# Editing a nanobody against a stress-response barrel protein

The target is a stress-response A/B barrel domain-containing protein from Eubacteriales.

Target sequence: MQHCILVKWTPDAGDKDALAKEAEAIFAQAVADGVATALTIRRNVINRPNRYDLLIELTMAPDMLPAYDASEPHHRWKETFGARIQQKAIFDYE

Starting nanobody, numbered sequentially along its chain: DVQLVESGGGLVQPGGSLRLSCAASESIIRRYMMAWYRQGPGEQRELVAVISRKGYTDYADSVKGRFTISRDNAKNMVYLLMSNLRPEDTAVYYCNRVRNSPWGQGTQVTVSS

Co-folded model of the target and the binder:
Amino acid sequence: MQHCILVKWTPDAGDKDALAKEAEAIFAQAVADGVATALTIRRNVINRPNRYDLLIELTMAPDMLPAYDASEPHHRWKETFGARIQQKAIFDYE
Amino acid sequence: DVQLVESGGGLVQPGGSLRLSCAASESIIRRYMMAWYRQGPGEQRELVAVISRKGYTDYADSVKGRFTISRDNAKNMVYLLMSNLRPEDTAVYYCNRVRNSPWGQGTQVTVSS
């Protein structure tokens, strides 16, 4: 399964390249912990309305969602960026 | 490599309680997210409970409110307290790092009247 997180930052969240690097460092720990088997991060490249800024994609088994929810990277993600996320969407596919 | 030994299983009546233990080599448990799994007869092994390095926990829906995972990093132990046991909880229970191999022998839990 691909667990996809689409993120739109608040206007005052900071430099988007730096934010993407911080997010990558956090979610790399989900792979290191064995919760996920792969991580892909993509930046939005078209500056027009109705776009998200960042796509985070984790490869994991569906039964690993409890492990992901309890994981340090998931808690660090929420603690570090929760207030700086304007919009978030989740999309899970096979 | 880490050696993980499960213990504490047995025969128990429905509604009863058991506490499973997982012993490991020193320091290795504190470095990892740990989990309990179970495998019933003819079934696939399933995740039951998980505990992060800092003590965050989550559970499979089938055991929420009845099972409690804990860890004692000083003793290199992980525990599973099982309460209000049901016949469908009958399985071999295994402790491991999340997404790791090999598996130990496990400990048998049988819930029967």

All structures and binding outcomes here are computational predictions, and none has been measured.

## CDR2 and the target's helical surface

The first step makes two binder edits, S52N and Y56T. S52 hydrogen-bonds to target E72, while Y56 rests against target A70, E72 and H75. The pair ranks lower than the starting design, which remains the parent sequence, the best so far and the basis for further edits. The variant has no reliable binding pose, and either edit could be responsible.

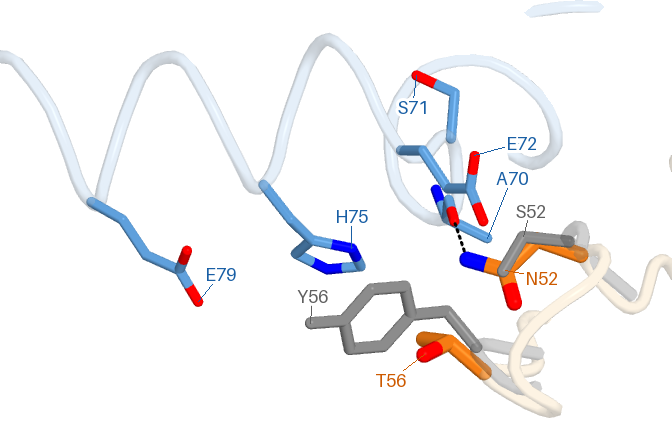
Binder edits S52N and Y56T near target E72 and H75, with old side chains gray, new ones orange and target residues blue. Dashes in these pictures mark polar contacts in a single prediction; some don't hold up in repeat predictions, and the text doesn't count them.

V50Y replaces a binder valine that touches target A67. The edit is predicted to be deleterious. No trustworthy pose emerges, but a tyrosine ring may simply be too large for this spot.

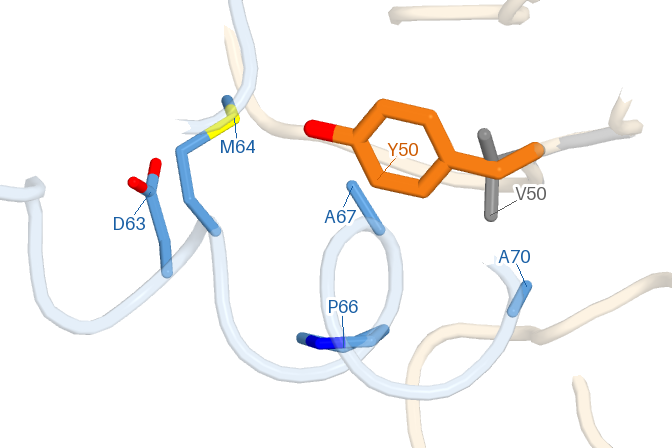
V50Y laid onto the parent's pose, near target P66, A67 and A70.

Y56D swaps the binder ring lying against target A70, E72 and H75 for aspartate. The modelled interface deteriorates, leaving the binder's placement uncertain. Lost packing is a likely cause, perhaps compounded by negative charge near target E72.

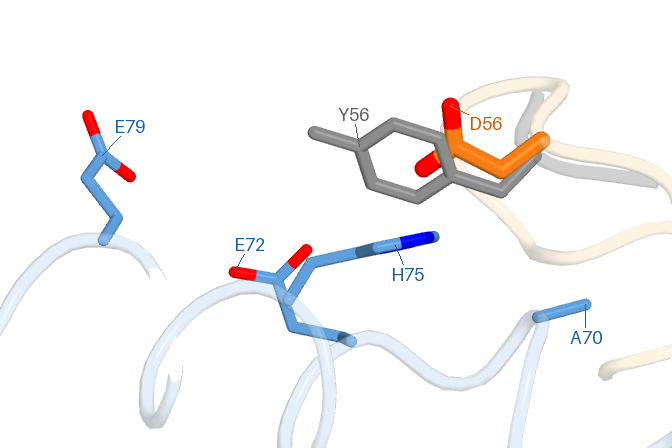
Y56D with target A70, E72, H75 and E79.

## CDR3 and the target loop

Binder R99 leans on target G34 and T37, and R99S shortens it. This is predicted to be neutral, so the parent sequence stays. Serine only grazes target D33 and G34, while binder Y56 gains a hydrogen bond to target E79. The arginine appears dispensable.

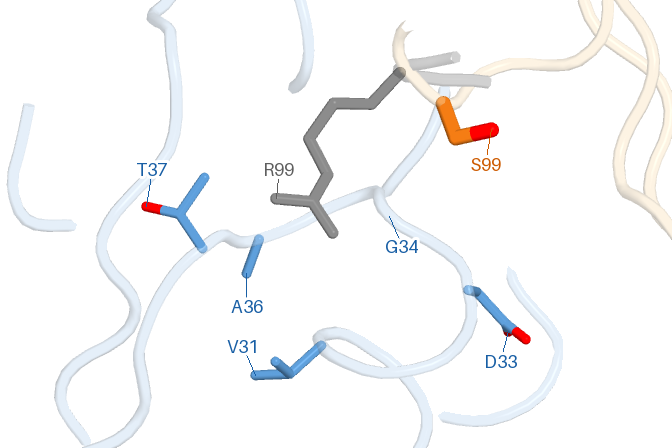
R99S beside target D33, G34 and T37.

## Contacts across the binding loops

Y56T now comes alone, replacing the binder's ring against target A70, E72 and H75. It ranks lower and cannot be placed with confidence. Threonine is uncharged, so the problem it shares with aspartate is probably the missing aromatic surface.

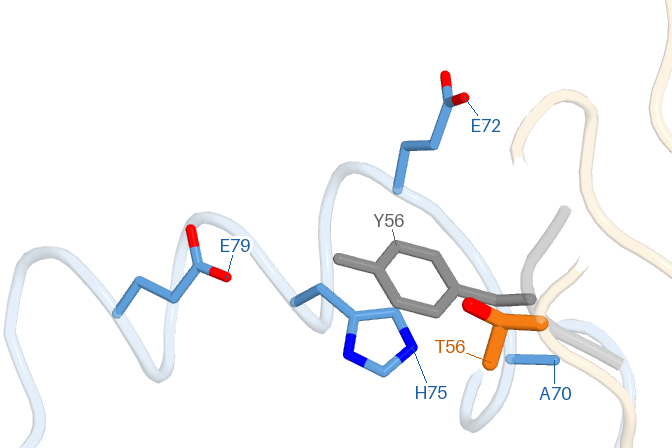
Y56T with target A70, E72, H75 and E79.

S52L puts leucine where the binder's serine hydrogen-bonds to target E72. The modelled interface deteriorates, with no dependable pose. Leucine's side chain cannot make that bond, and its bulk may crowd the glutamate.

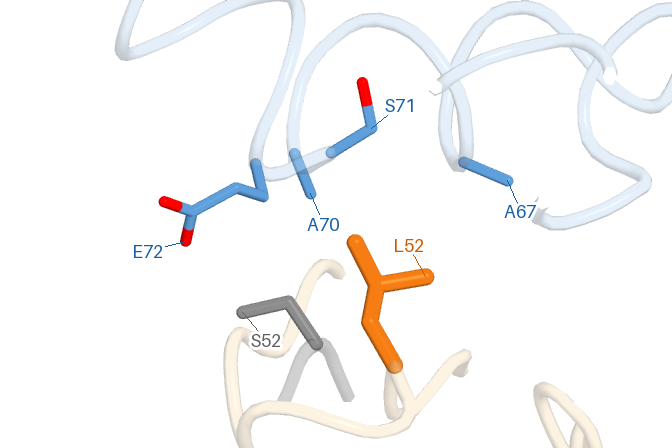
S52L near target A70, S71 and E72.

R99Y exchanges the binder arginine against target G34 and T37 for tyrosine. The edit is predicted to be deleterious, and its contacts are unresolved. Since serine is tolerated, accommodating a rigid ring seems a likelier problem than losing the charge.

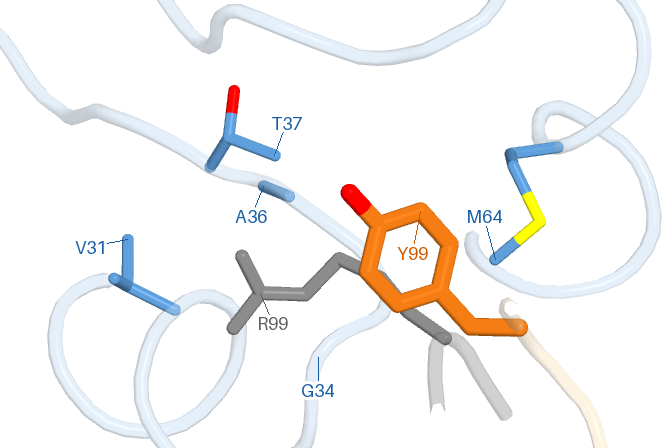
R99Y near target G34, T37 and M64.

The next step pairs M33I with R53K. Binder M33 touches target A67, A70 and S71. Binder R53 forms salt bridges with target D33 and E72, also meeting E72 through packing and a backbone hydrogen bond. The variant ranks lower, without a convincing pose. Isoleucine's branching or lysine's smaller charged group could matter, but their effects cannot be separated.

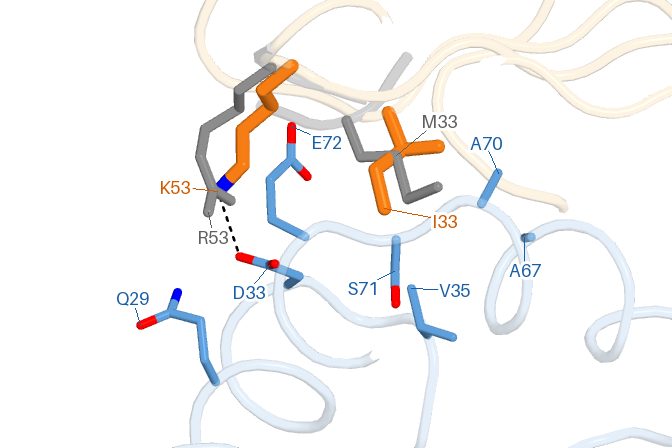
M33I and R53K with target D33, A67, S71 and E72.

## Around target A67 and A70

V50A trims the binder valine against target A67, while R99S removes the arginine against target G34 and T37. This design ranks far higher and becomes the parent sequence, carrying both edits forward.

A50 still touches target A67, and S99 has no persistent contact. Binder L47 gains packing and a backbone hydrogen bond with target D63, and binder D58 now meets target D69. However, target E72 loses its hydrogen bond with binder S52 and its backbone bond with binder R53. Because R99S alone is neutral, V50A probably drives the gain, perhaps by letting this face settle closer.

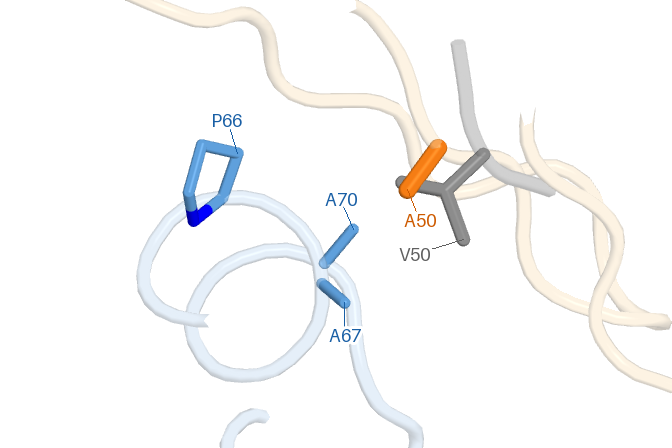
V50A with target P66, A67 and A70.

Y56M offers methionine in place of the binder ring that covers target A70, E72 and H75. The modelled interface deteriorates sharply, and no reliable pose remains. A flexible hydrophobic chain apparently cannot stand in for tyrosine's flat ring and hydroxyl.

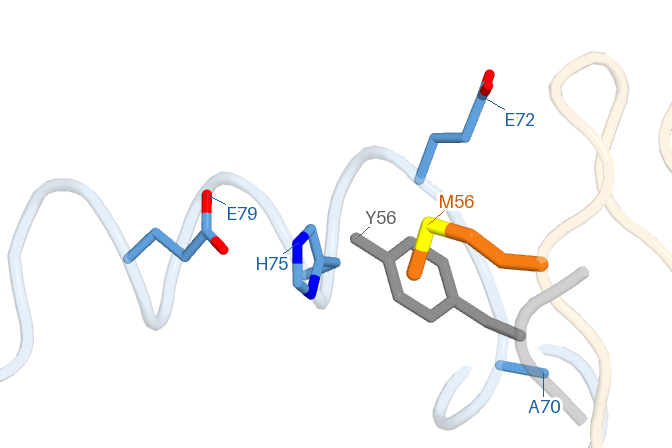
Y56M with target A70, E72, H75 and E79.

A50W and Y56L together alter the binder's contact with target A67 and its packing against target A70, E72 and H75. The combination is predicted to be strongly deleterious, with the binding geometry uncertain. Tryptophan may overfill its site, though losing Y56 could be enough.

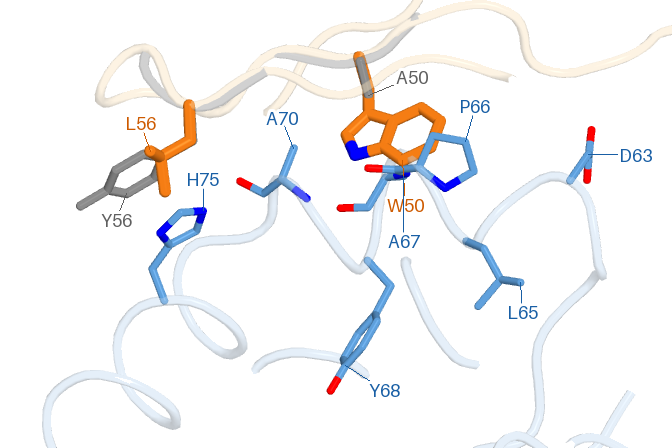
A50W and Y56L laid onto the parent's pose, near target A67, A70 and H75.

T57L changes a binder threonine that only brushes target A70. It ranks far lower and yields no credible pose. That faint contact does not explain the drop; threonine may instead support the local shape of CDR2.

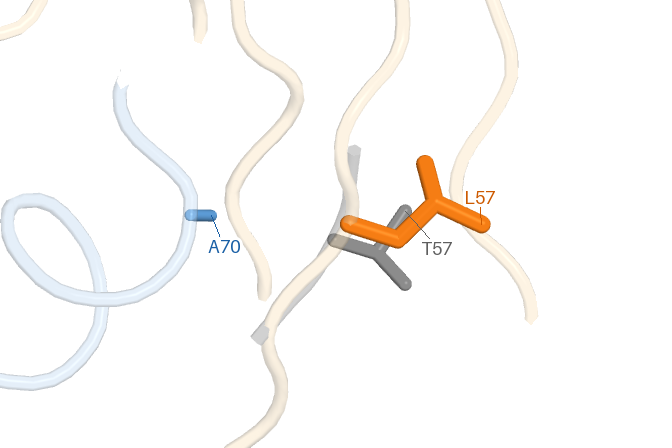
T57L beside target A70.

## Around target D33 and E72

In CDR1, M33Y replaces the binder methionine touching target A67, A70 and S71. The modelled interface improves, and Y33 joins the parent sequence.

The tyrosine lies against target D33, V35, S71 and E72, hydrogen-bonding to D33 and to the backbone of E72. Target E72 also regains its hydrogen bond with binder S52 and its backbone bond with binder R53. A ring with a polar tip plausibly suits this patch because it supplies packing and hydrogen bonding together.

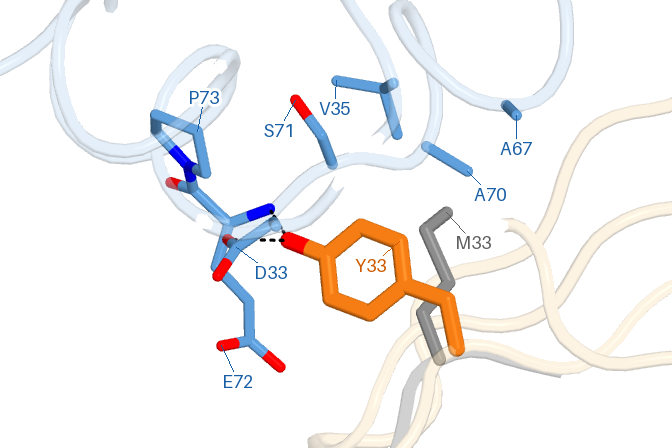
M33Y among target D33, V35, S71 and E72.

R53Q removes the binder charge that bridges target D33 and E72. The edit is predicted to be strongly deleterious. Glutamine keeps no steady contact, binder Y33 and S52 lose their packing against target E72, and S52 loses its hydrogen bond. Binder K54 gains a salt bridge to E72, apparently a poor substitute for an arginine holding both acids.

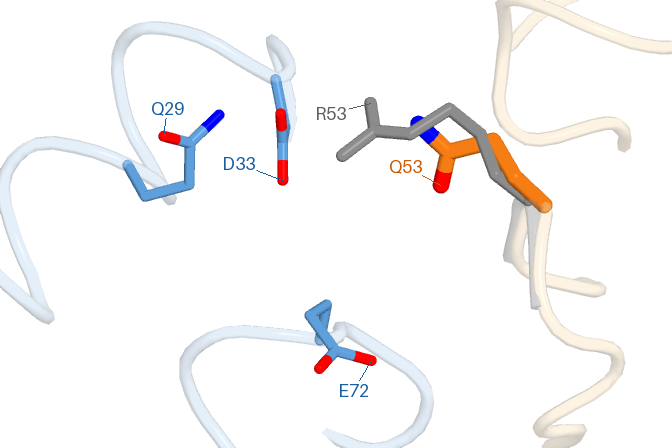
R53Q with target Q29, D33 and E72.

K54E reverses the charge of a binder lysine that meets target E72 through packing and a backbone hydrogen bond. The design ranks far lower, and its pose is unresolved. Repulsion from the target's glutamate is a likely reason.

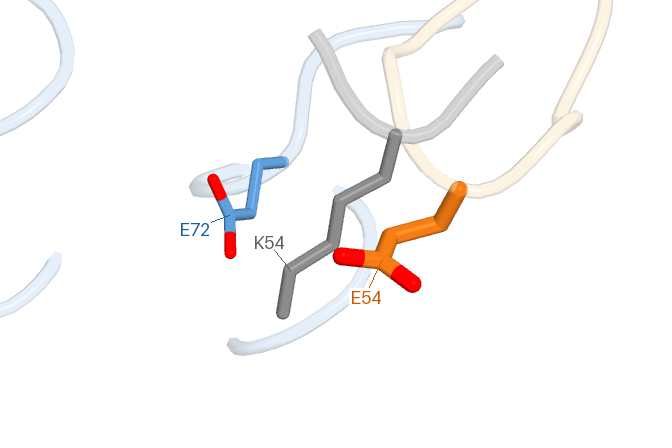
K54E beside target E72.

## The CDR2 strands

T57I retains branching at the binder position that skims target A70, but drops the hydroxyl. The modelled interface deteriorates badly, leaving no dependable placement. As with leucine, target contacts offer little explanation; extra bulk or the missing hydroxyl may disturb the binder itself.

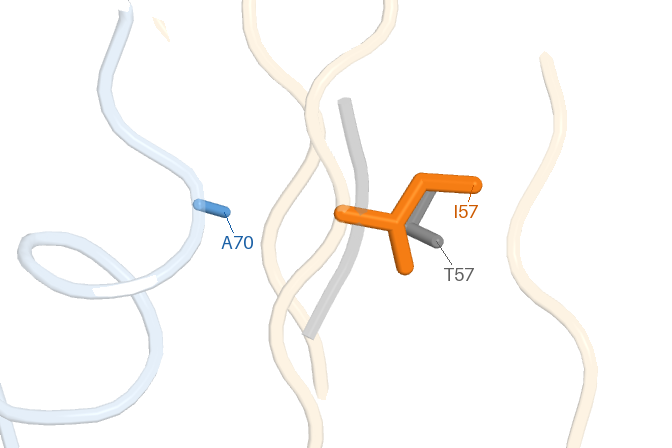
T57I laid onto the parent's pose, beside target A70.

A50G removes the binder methyl touching target A67, while Y56K replaces the ring against target A70, E72 and H75. Together they rank far lower, without a trustworthy pose. Losing tyrosine fits the earlier pattern, but glycine's lost packing and added flexibility could also contribute.

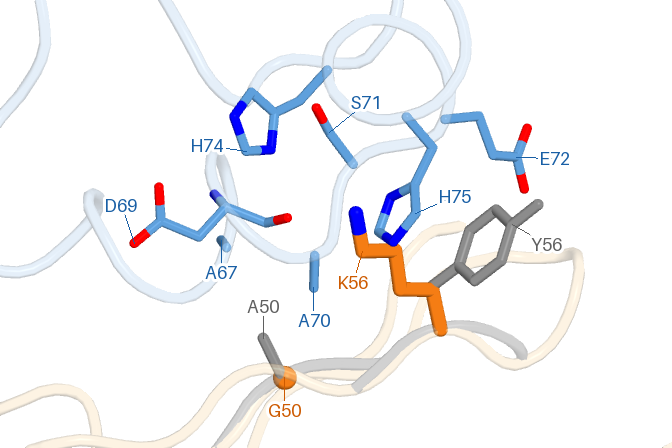
A50G and Y56K laid onto the parent's pose, near target A67, A70, E72 and H75.

Y59R replaces a binder tyrosine in glancing contact with target P66. It is predicted to be beneficial and enters the parent sequence. Arginine also only grazes P66, so direct contacts do not explain the gain. Its positive charge might complement the generally acidic surface.

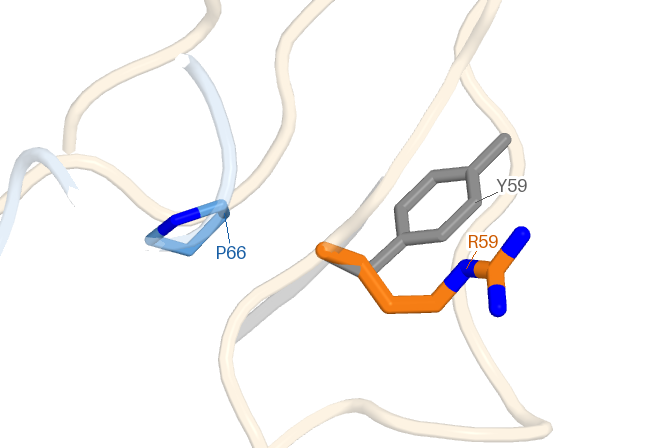
Y59R beside target P66.

## The whole interface

The best design carries M33Y, V50A, Y59R and R99S. It ranks far higher than the start, and its predicted interface is moderately confident.

Final sequence: DVQLVESGGGLVQPGGSLRLSCAASESIIRRYYMAWYRQGPGEQRELVAAISRKGYTDRADSVKGRFTISRDNAKNMVYLLMSNLRPEDTAVYYCNRVSNSPWGQGTQVTVSS

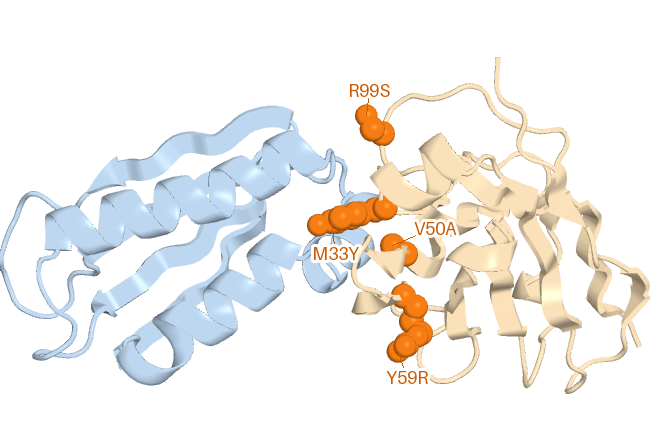
The final complex, with the target pale blue, the binder pale orange and side chains that differ from the start as orange spheres.

The predictions favor a binder that surrounds target D33 and E72 with complementary groups: tyrosine at 33 for packing and hydrogen bonds, a small hydrogen-bonding serine at 52, arginine at 53 to bridge both acids, and lysine rather than glutamate at 54.

Along the neighboring helical surface, they favor a small alanine at binder position 50 against target A67, and tyrosine at 56 across target A70, E72 and H75. Binder L47, D58 and V98 add contacts, though no edit tests them. At the binder's margins, threonine is preferred at 57 and arginine at 59, while serine suffices at 99.

The changes they disfavor are large rings at binder positions 50 and 99, bulky hydrophobic side chains at 52 and 57, loss of charge at 53, an acid at 54, and every tested replacement of Y56.